# Shaping a minibinder against MCEE

The starting design is a 70-residue, three-helix minibinder that sits with its second and third helices against MCEE, a protein of the glyoxalase/bleomycin resistance protein/dioxygenase family.

Target sequence: MGAVDHVGIASESIESAMAFWEILGFVPLQTHVNDEQGVKIKMLESPGSPTRIELLEPLGPDTPVGRFISRRGAGIQQLAIRVENIEESIARLVESGVRMVDQRPANGTEGSRIAFVHPSSTGGVLVELVEHAD

Starting design: RALSAEDLRFLDREVDEFRREYPGRSPGFWRSFRRDLEAFWRDHMADHDHDHDHDDEDAVQEFFDIYMLQ

Predicted starting complex, target first:
């Protein structure tokens, strides 16, 4: 069964964006910089929500998230759906004609495995499938 | 559908350009990217008749930007 794992939100400034989420009771986890992707990442969580918020700030305009903002504006960049068996999920999507970006799972954070669904198959939403280690 | 030799050369050039820009990624990453890009491009060409123009480069860039999020 699928569940919403987290929502990735592209922002020009994490610092500016934080005030709103803090008012709603979200607490920042550790900030992470991925130099290769050119992005600063801050995960937010709240005791009242099993779904996390992931703020994404590009380190420059010529980066994946920077280009997203240039094309689409700041806002929801991805929706992550937790799945129990990512290989089975990918196989079902491919059999149904869904366009995957990743044909096989890639390594995610904390031992997770991930695969992206191309937005052309989802009505314009970048969907990340995530299988947690457990 | 099968991609033409010209299509394959286009994809090879695009991957080479990205690989030069991002030297920190493993050879395995680039093999996976090339394989997955080709599978995507085959469906992309089936939907639209393309010459390798400006729109094709934008589509590959968008695909790469997503691929880099892993």
């Amino acid at each position: 069964m699928g569940a919403v794992d987290h929502v990735g939100i592209a922002s020009e400034s994490i610092e500016s964006a934080m005030a709103f989420w803090e008012i709603l009771g979200f607490v920042p986890l550790q900030t992470h910089v991925n130099d290769e992707q050119g992005v600063k990442i801050k995960m937010l969580e709240s005791p009242g929500s099993p779904t996390r918020i992931e703020l994404l700030e590009p380190l420059g305009p010529d980066t994946p998230v920077g280009r997203f903002i240039s094309r689409r504006g700041a806002g929801i960049q991805q929706l992550a759906i937790r799945v129990e068996n990512i290989e089975e999920s990918i196989a079902r999507l491919v059999e149904s004609g869904v366009r995957m970006v990743d044909q096989r799972p890639a390594n995610g954070t904390e031992g997770s495995r991930i695969a992206f669904v191309h937005p052309s198959s989802t009505g314009g939403v970048l969907v990340e499938l995530v299988e947690h280690a457990d | 559908r099968a991609l033409s030799a010209e299509d394959l050369r286009f994809l090879d050039r695009e991957v080479d350009e990205f690989r030069r820009e991002y030297p920190g990624r493993s050879p395995g990453f680039w093999r996976s990217f090339r394989r997955d890009l080709e599978a995507f491009w085959r469906d992309h060409m089936a939907d639209h008749d393309h010459d390798h123009d400006h729109d094709d480069e934008d589509a590959v860039q968008e695909f790469f930007d997503i691929y880099m999020l892993q």

The binder's Ile66 rests on a hydrophobic patch formed by target Val101, Phe116, Pro119 and Leu126, and its last three residues make backbone hydrogen bonds to target Gln37. Around them, binder Arg25, Asp47 and Asp65 form salt bridges. All structures and binding changes here are computed, not measured.

Each step makes substitutions in the working design, the best binder so far.

## Step 1

Problem: Which tag fits the Tyr22Arg, Phe40Leu, Phe63Ile, Ile66Val variant: better, worse or tie?

Solution: Far worse, by prediction, with no reliable bound pose. Three of the substitutions shrink side chains that touched target His118, Val101 and the surrounding patch. Lost packing is a plausible cause, though none can be blamed alone. The starting design stays.

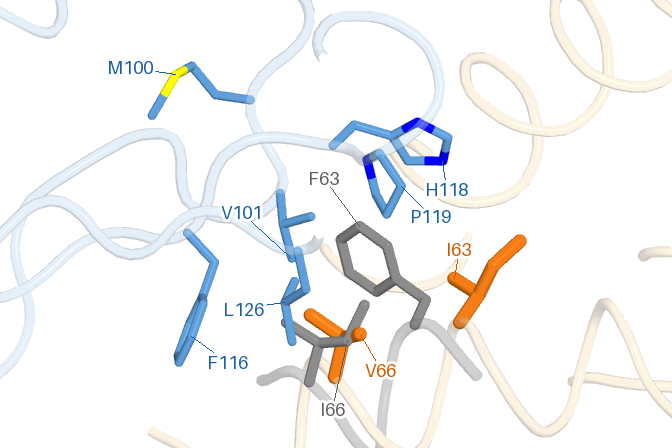
Ile66Val and Phe63Ile near target Val101, Phe116 and His118, with old side chains gray, new ones orange and target residues blue. The close-ups each come from a single predicted structure, whose polar contacts are dashed; the text goes by what most predictions agree on, which may be fewer bonds.

## Step 2

Problem: Is the effect of Asp43Gln, Asp58Ala, Leu69Met and Gln70Arg on affinity enhancing, neutral or detrimental?

Solution: Enhancing, in the model, and all four are carried forward. Binder Arg70 forms a salt bridge with target Asp102, where glutamine offered a hydrogen bond. The binder's flexible Met69 reaches target Pro64 and Val65 while keeping Phe116, and its Gln43 settles against target Arg99. Any of these could contribute.

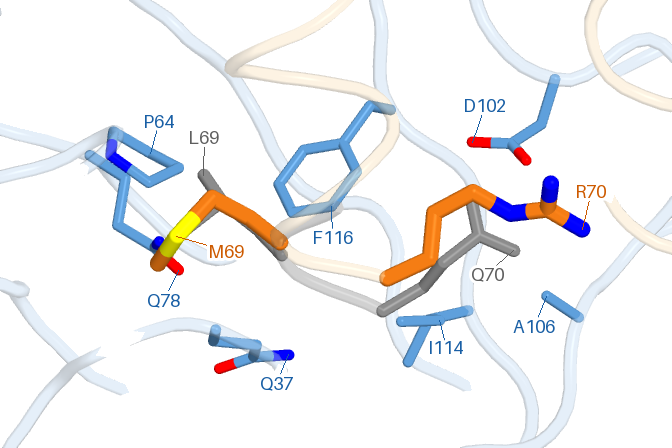
Gln70Arg and Leu69Met with target Gln37, Pro64, Asp102 and Phe116.

## Step 3

Problem: What is the expected affinity change for Asp36Leu with Met69Asn?

Solution: A large predicted decrease, so both are dropped. The variant cannot be placed with confidence. Binder Met69 lay against target Pro64, Val65 and Phe116, a nonpolar surface that probably suits short, polar asparagine poorly. The new leucine may also matter.

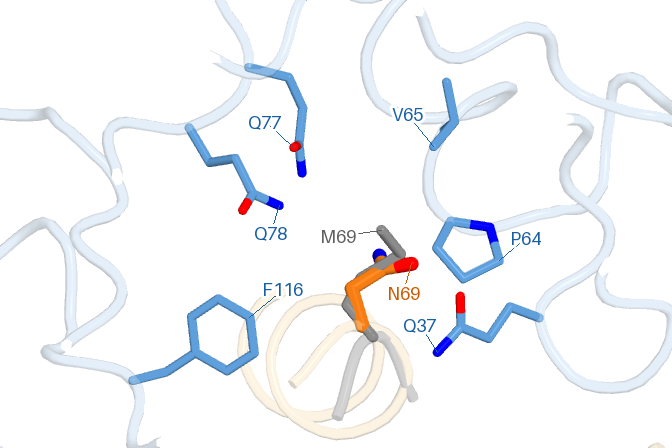
Met69Asn, overlaid on the working design's pose, near target Pro64, Val65 and Phe116.

## Step 4

Problem: Could Arg25Lys and Gln61Glu cost the binder some of its grip?

Solution: No, the predicted grip stays about as before, and the working design stands. Binder Lys25 preserves the positive charge and the salt bridge to target Glu36, though it loses packing there. Binder Glu61 adds a bridge to target Arg71, without net benefit for the pair.

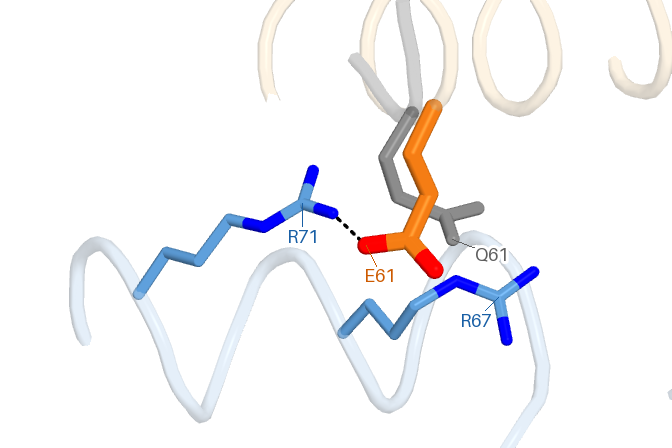
Gln61Glu beside target Arg67 and Arg71.

## Step 5

Problem: Is the Gln61Tyr, Glu62Asp, Phe63Leu, Arg70His variant better, worse or tied?

Solution: Worse, as computed, and it is set aside. Mostly uncharged, binder His70 hydrogen-bonds to target Asp102 in place of the salt bridge. Binder positions 68 and 70 also lose their backbone bonds to target Gln37. These losses may outweigh gains such as binder Tyr61's hydrogen bond to target Arg67.

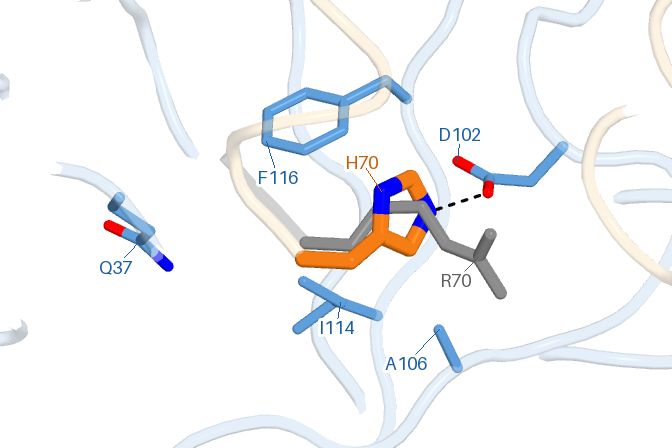
Arg70His among target Gln37, Asp102 and Phe116.

## Step 6

Problem: How should Glu21Arg with Asp36Asn be classified: enhancing, neutral or detrimental?

Solution: Enhancing for predicted affinity, so both join the working design. Binder Asn36 hydrogen-bonds to the backbone of target Gln103, which the aspartate had only grazed in the working design. A neutral amide may also sit more comfortably near target Asp102. Binder Arg21 makes no consistent contact here, but a contribution from its charge cannot be excluded.

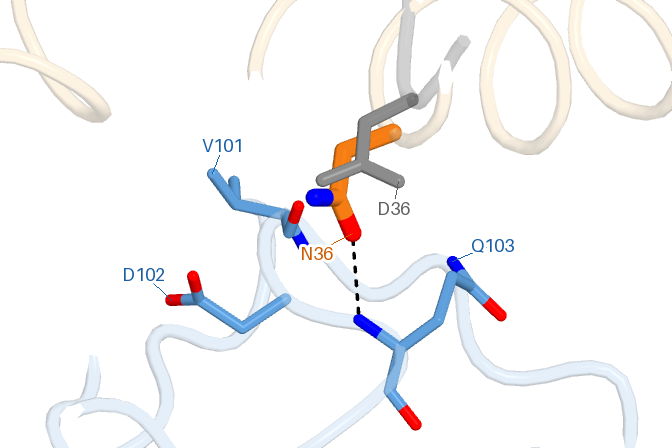
Asp36Asn alongside target Val101, Asp102 and Gln103.

## Step 7

Problem: What affinity change is expected from Gln61Ser and Arg70His?

Solution: None to speak of in the prediction, and neither is kept. Histidine again gives up the salt bridge to target Asp102, but this time retains its backbone bond to target Gln37. Binder Ser61 loses contact with target Arg67, while binder Asp65 gains a bridge to target Arg71, perhaps compensating. Histidine alone therefore seems insufficient to explain step 5.

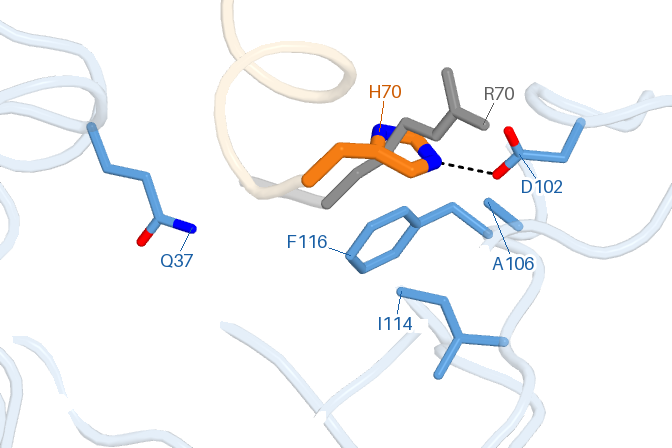
Arg70His with target Gln37, Asp102, Ala106 and Phe116.

## Step 8

Problem: Could Ala59Leu and Tyr67Ser loosen the binder's grip?

Solution: No, the modelled grip tightens, and both are adopted. Their own contacts do not explain it: binder Leu59 only brushes target His118, and Ser67 gives up most of the tyrosine's contact with target Val101. The benefit may be indirect, since binder Asn36 now meets that valine and binder Arg70 reaches target Ala106.

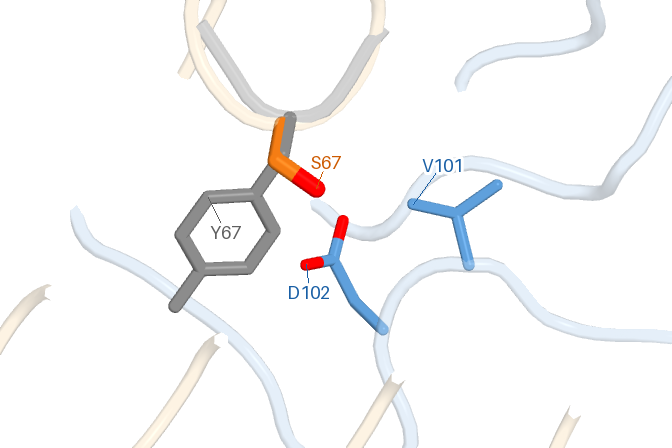
Tyr67Ser next to target Val101 and Asp102.

## Step 9

Problem: Better, worse or tie: which describes Asp65Glu with Ile66Val?

Solution: Far worse in the model, so neither is retained. The longer binder Glu65 bridges to target Arg71, abandoning the aspartate's contacts with target Pro64 and Arg67. Binder Val66 touches the same patch as isoleucine, with one carbon fewer. Binder Met68 also loses its backbone bond to target Gln37, suggesting that two conservative changes together unsettle this helix end.

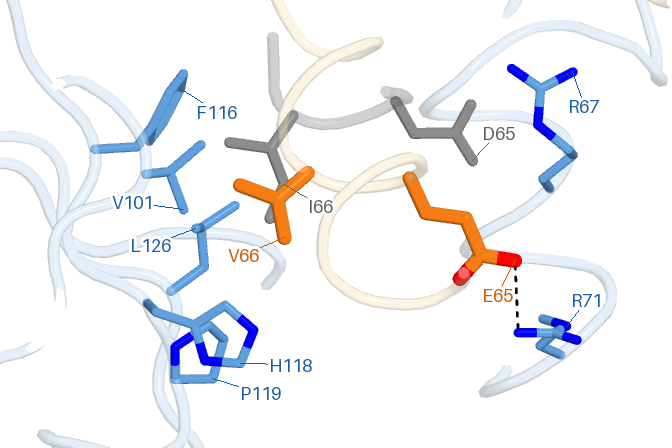
Ile66Val and Asp65Glu with target Arg67, Arg71, Val101 and Phe116.

## Step 10

Problem: Are Ala39Gln, Glu62Lys, Asp65Phe and Arg70Lys together enhancing, neutral or detrimental?

Solution: Strongly detrimental, by prediction, and all are discarded. No dependable pose emerges, so only the old contacts offer clues. Phenylalanine cannot replace binder Asp65's salt bridge to target Arg67, and Glu62Lys reverses the charge of a side chain that hydrogen-bonded to target His118. Binder Lys70 stays positive but lacks arginine's broad, flat tip.

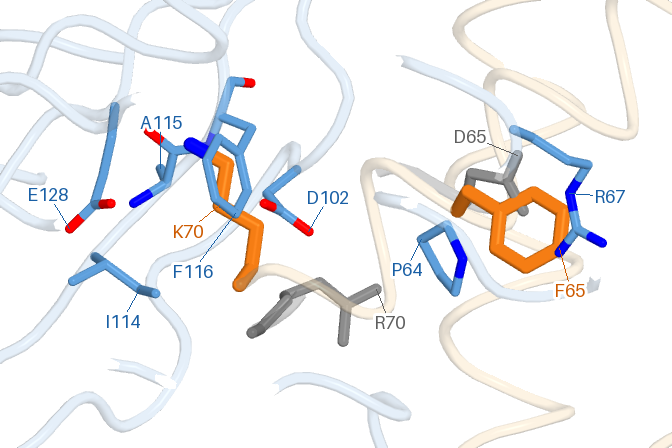
Arg70Lys and Asp65Phe, overlaid on the working design's pose, near target Pro64, Arg67, Asp102 and Phe116.

## Step 11

Problem: How is affinity expected to change with Arg35Pro, Asn36Met, Phe40Lys and Arg70Trp?

Solution: A steep decrease is predicted, with no trustworthy pose, and the working design stands. Proline may disrupt the binder's second helix, while lysine brings positive charge to where binder Phe40 touched target Arg99 and His118. Tryptophan cannot form the salt bridge to target Asp102. These possible causes cannot be separated.

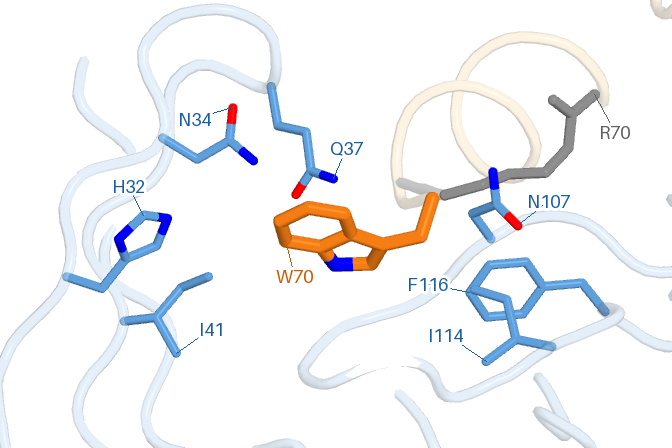
Arg70Trp, overlaid on the working design's pose, near target Gln37, Ile114 and Phe116.

## Step 12

Problem: Could Arg21Tyr and Phe63Trp weaken the binder's hold?

Solution: Yes, the predicted hold loosens greatly, and both are rejected. In the current working design, binder Arg21 forms a salt bridge with target Asp62, which tyrosine cannot reproduce. Tryptophan may also be too bulky where binder Phe63 meets target Val101. With the variant's placement uncertain, both explanations are tentative.

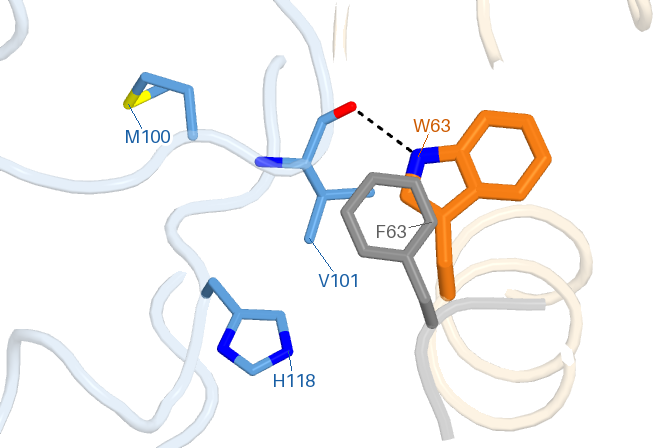
Phe63Trp beside target Met100, Val101 and His118.

## Step 13

Problem: Does the Glu6Ala, Met68Ala variant rate as better, worse or a tie?

Solution: A predicted tie, leaving the working design unchanged. Binder position 6 has no lasting target contact in either form. Binder Ala68 only skims target Gln37 and Pro64, where Met68 made a backbone bond and a packing contact respectively, so this methionine appears dispensable.

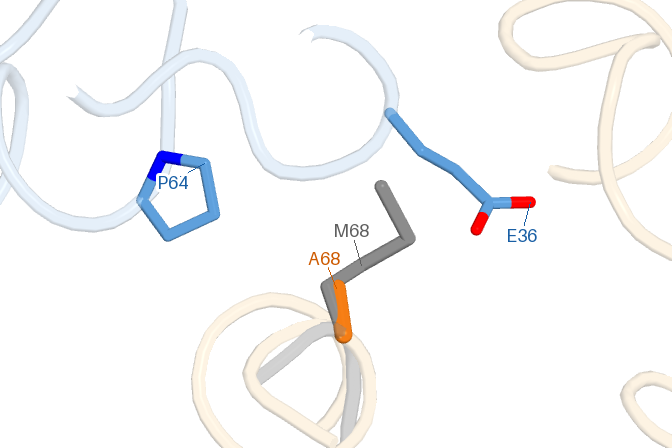
Met68Ala near target Glu36 and Pro64.

## Step 14

Problem: Is the effect of Asp47Glu and Ile66Met enhancing, neutral or detrimental?

Solution: Neutral for computed affinity, and neither is carried forward. Binder Glu47 keeps the salt bridge to target Arg99. Binder Met66 still covers target Val101, Pro119 and Leu126, exchanging Phe116 for His118. The patch seems able to accept another sizeable hydrophobic side chain.

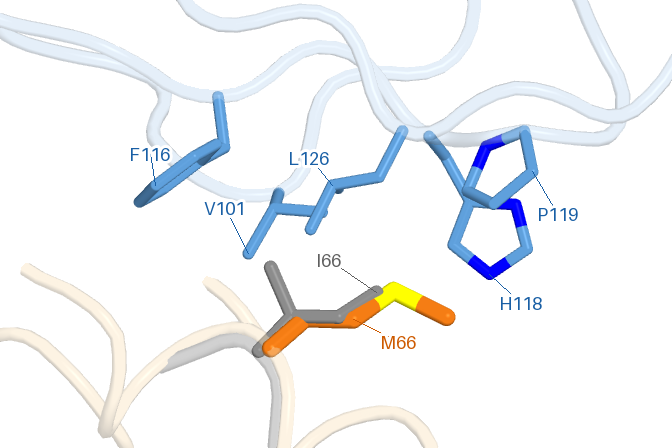
Ile66Met against target Val101, Phe116, His118, Pro119 and Leu126.

## Step 15

Problem: What is the expected affinity change for Phe40Leu, Asp65Thr, Ile66Ala and Arg70Pro?

Solution: A large decrease in the model, with no convincing bound arrangement, so the working design stays. Alanine probably leaves the hydrophobic patch underfilled, and leucine offers less surface to target Arg99 and His118. Threonine and proline remove the charges that paired with target Arg67 and Asp102.

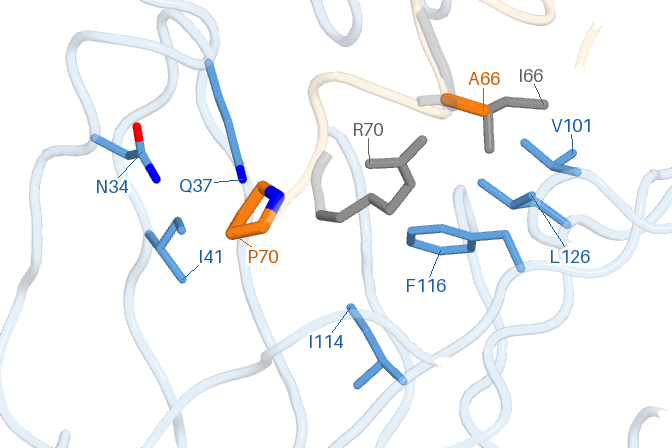
Arg70Pro and Ile66Ala, overlaid on the working design's pose, near target Gln37, Val101, Phe116 and Leu126.

## Step 16

Problem: Could Gln43Ser and Asp65Glu cost the binder some grip?

Solution: Yes, the predicted grip loosens, and both are dropped. The short serine loses binder Gln43's hydrogen bond to the backbone of target Gly97 and most contact with target Arg99. Binder Glu65 bridges to both target Arg67 and Arg71 but leaves Pro64. As in step 9, binder Met68 loses its bond to target Gln37, hinting that the longer acid shifts the helix end.

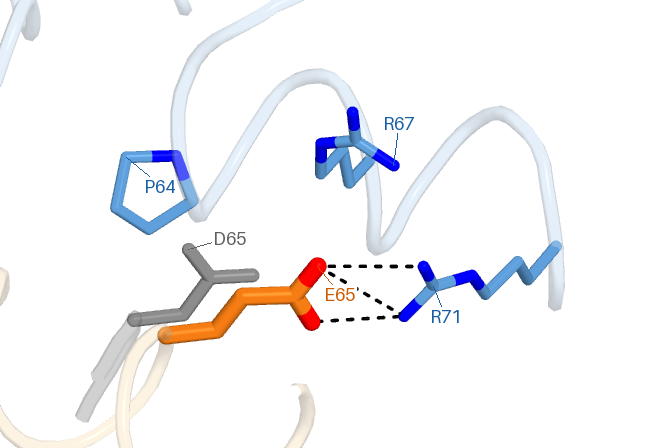
Asp65Glu with target Pro64, Arg67 and Arg71.

## What this target wants

The best design comes from step 8, includes the substitutions of steps 2 and 6, and is predicted to bind far better than the start.

Final design: RALSAEDLRFLDREVDEFRRRYPGRSPGFWRSFRRNLEAFWRQHMADHDHDHDHDDEALVQEFFDISMMR

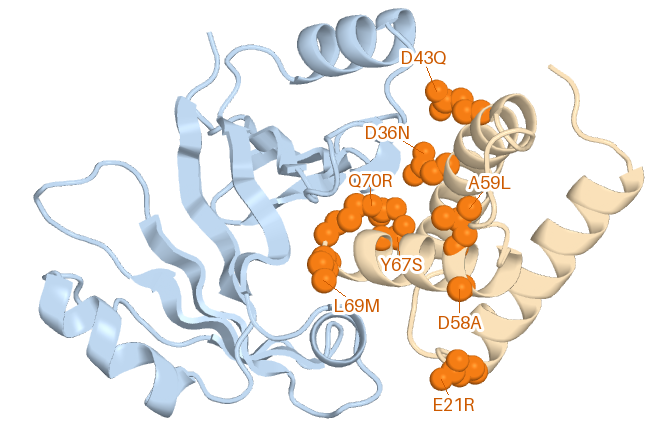
The final complex, with the target pale blue, the binder pale orange and side chains that differ from the start as orange spheres.

The predictions favor an interface built around the binder's C-terminal end. Position 66 suits isoleucine or methionine on the patch around target Val101, and position 69 suits methionine against target Pro64 and Phe116. Binder Arg70 pairs with target Asp102, although histidine is tolerated in one setting, and the nearby binder backbone bonds to target Gln37. At binder position 65, the favored choice is aspartate facing target Arg67.

Along the binder's second helix, the favored design has neutral amides at 36 and 43 bonding to target backbone, phenylalanine at 40, and an acid at 47 facing target Arg99.

The predictions argue against shrinking binder Ile66, replacing Asp65 or Phe40, or placing a short polar residue at 69, tryptophan at 63 or proline within the second helix. Each of these was tried only alongside other substitutions, so the individual preferences remain inferences.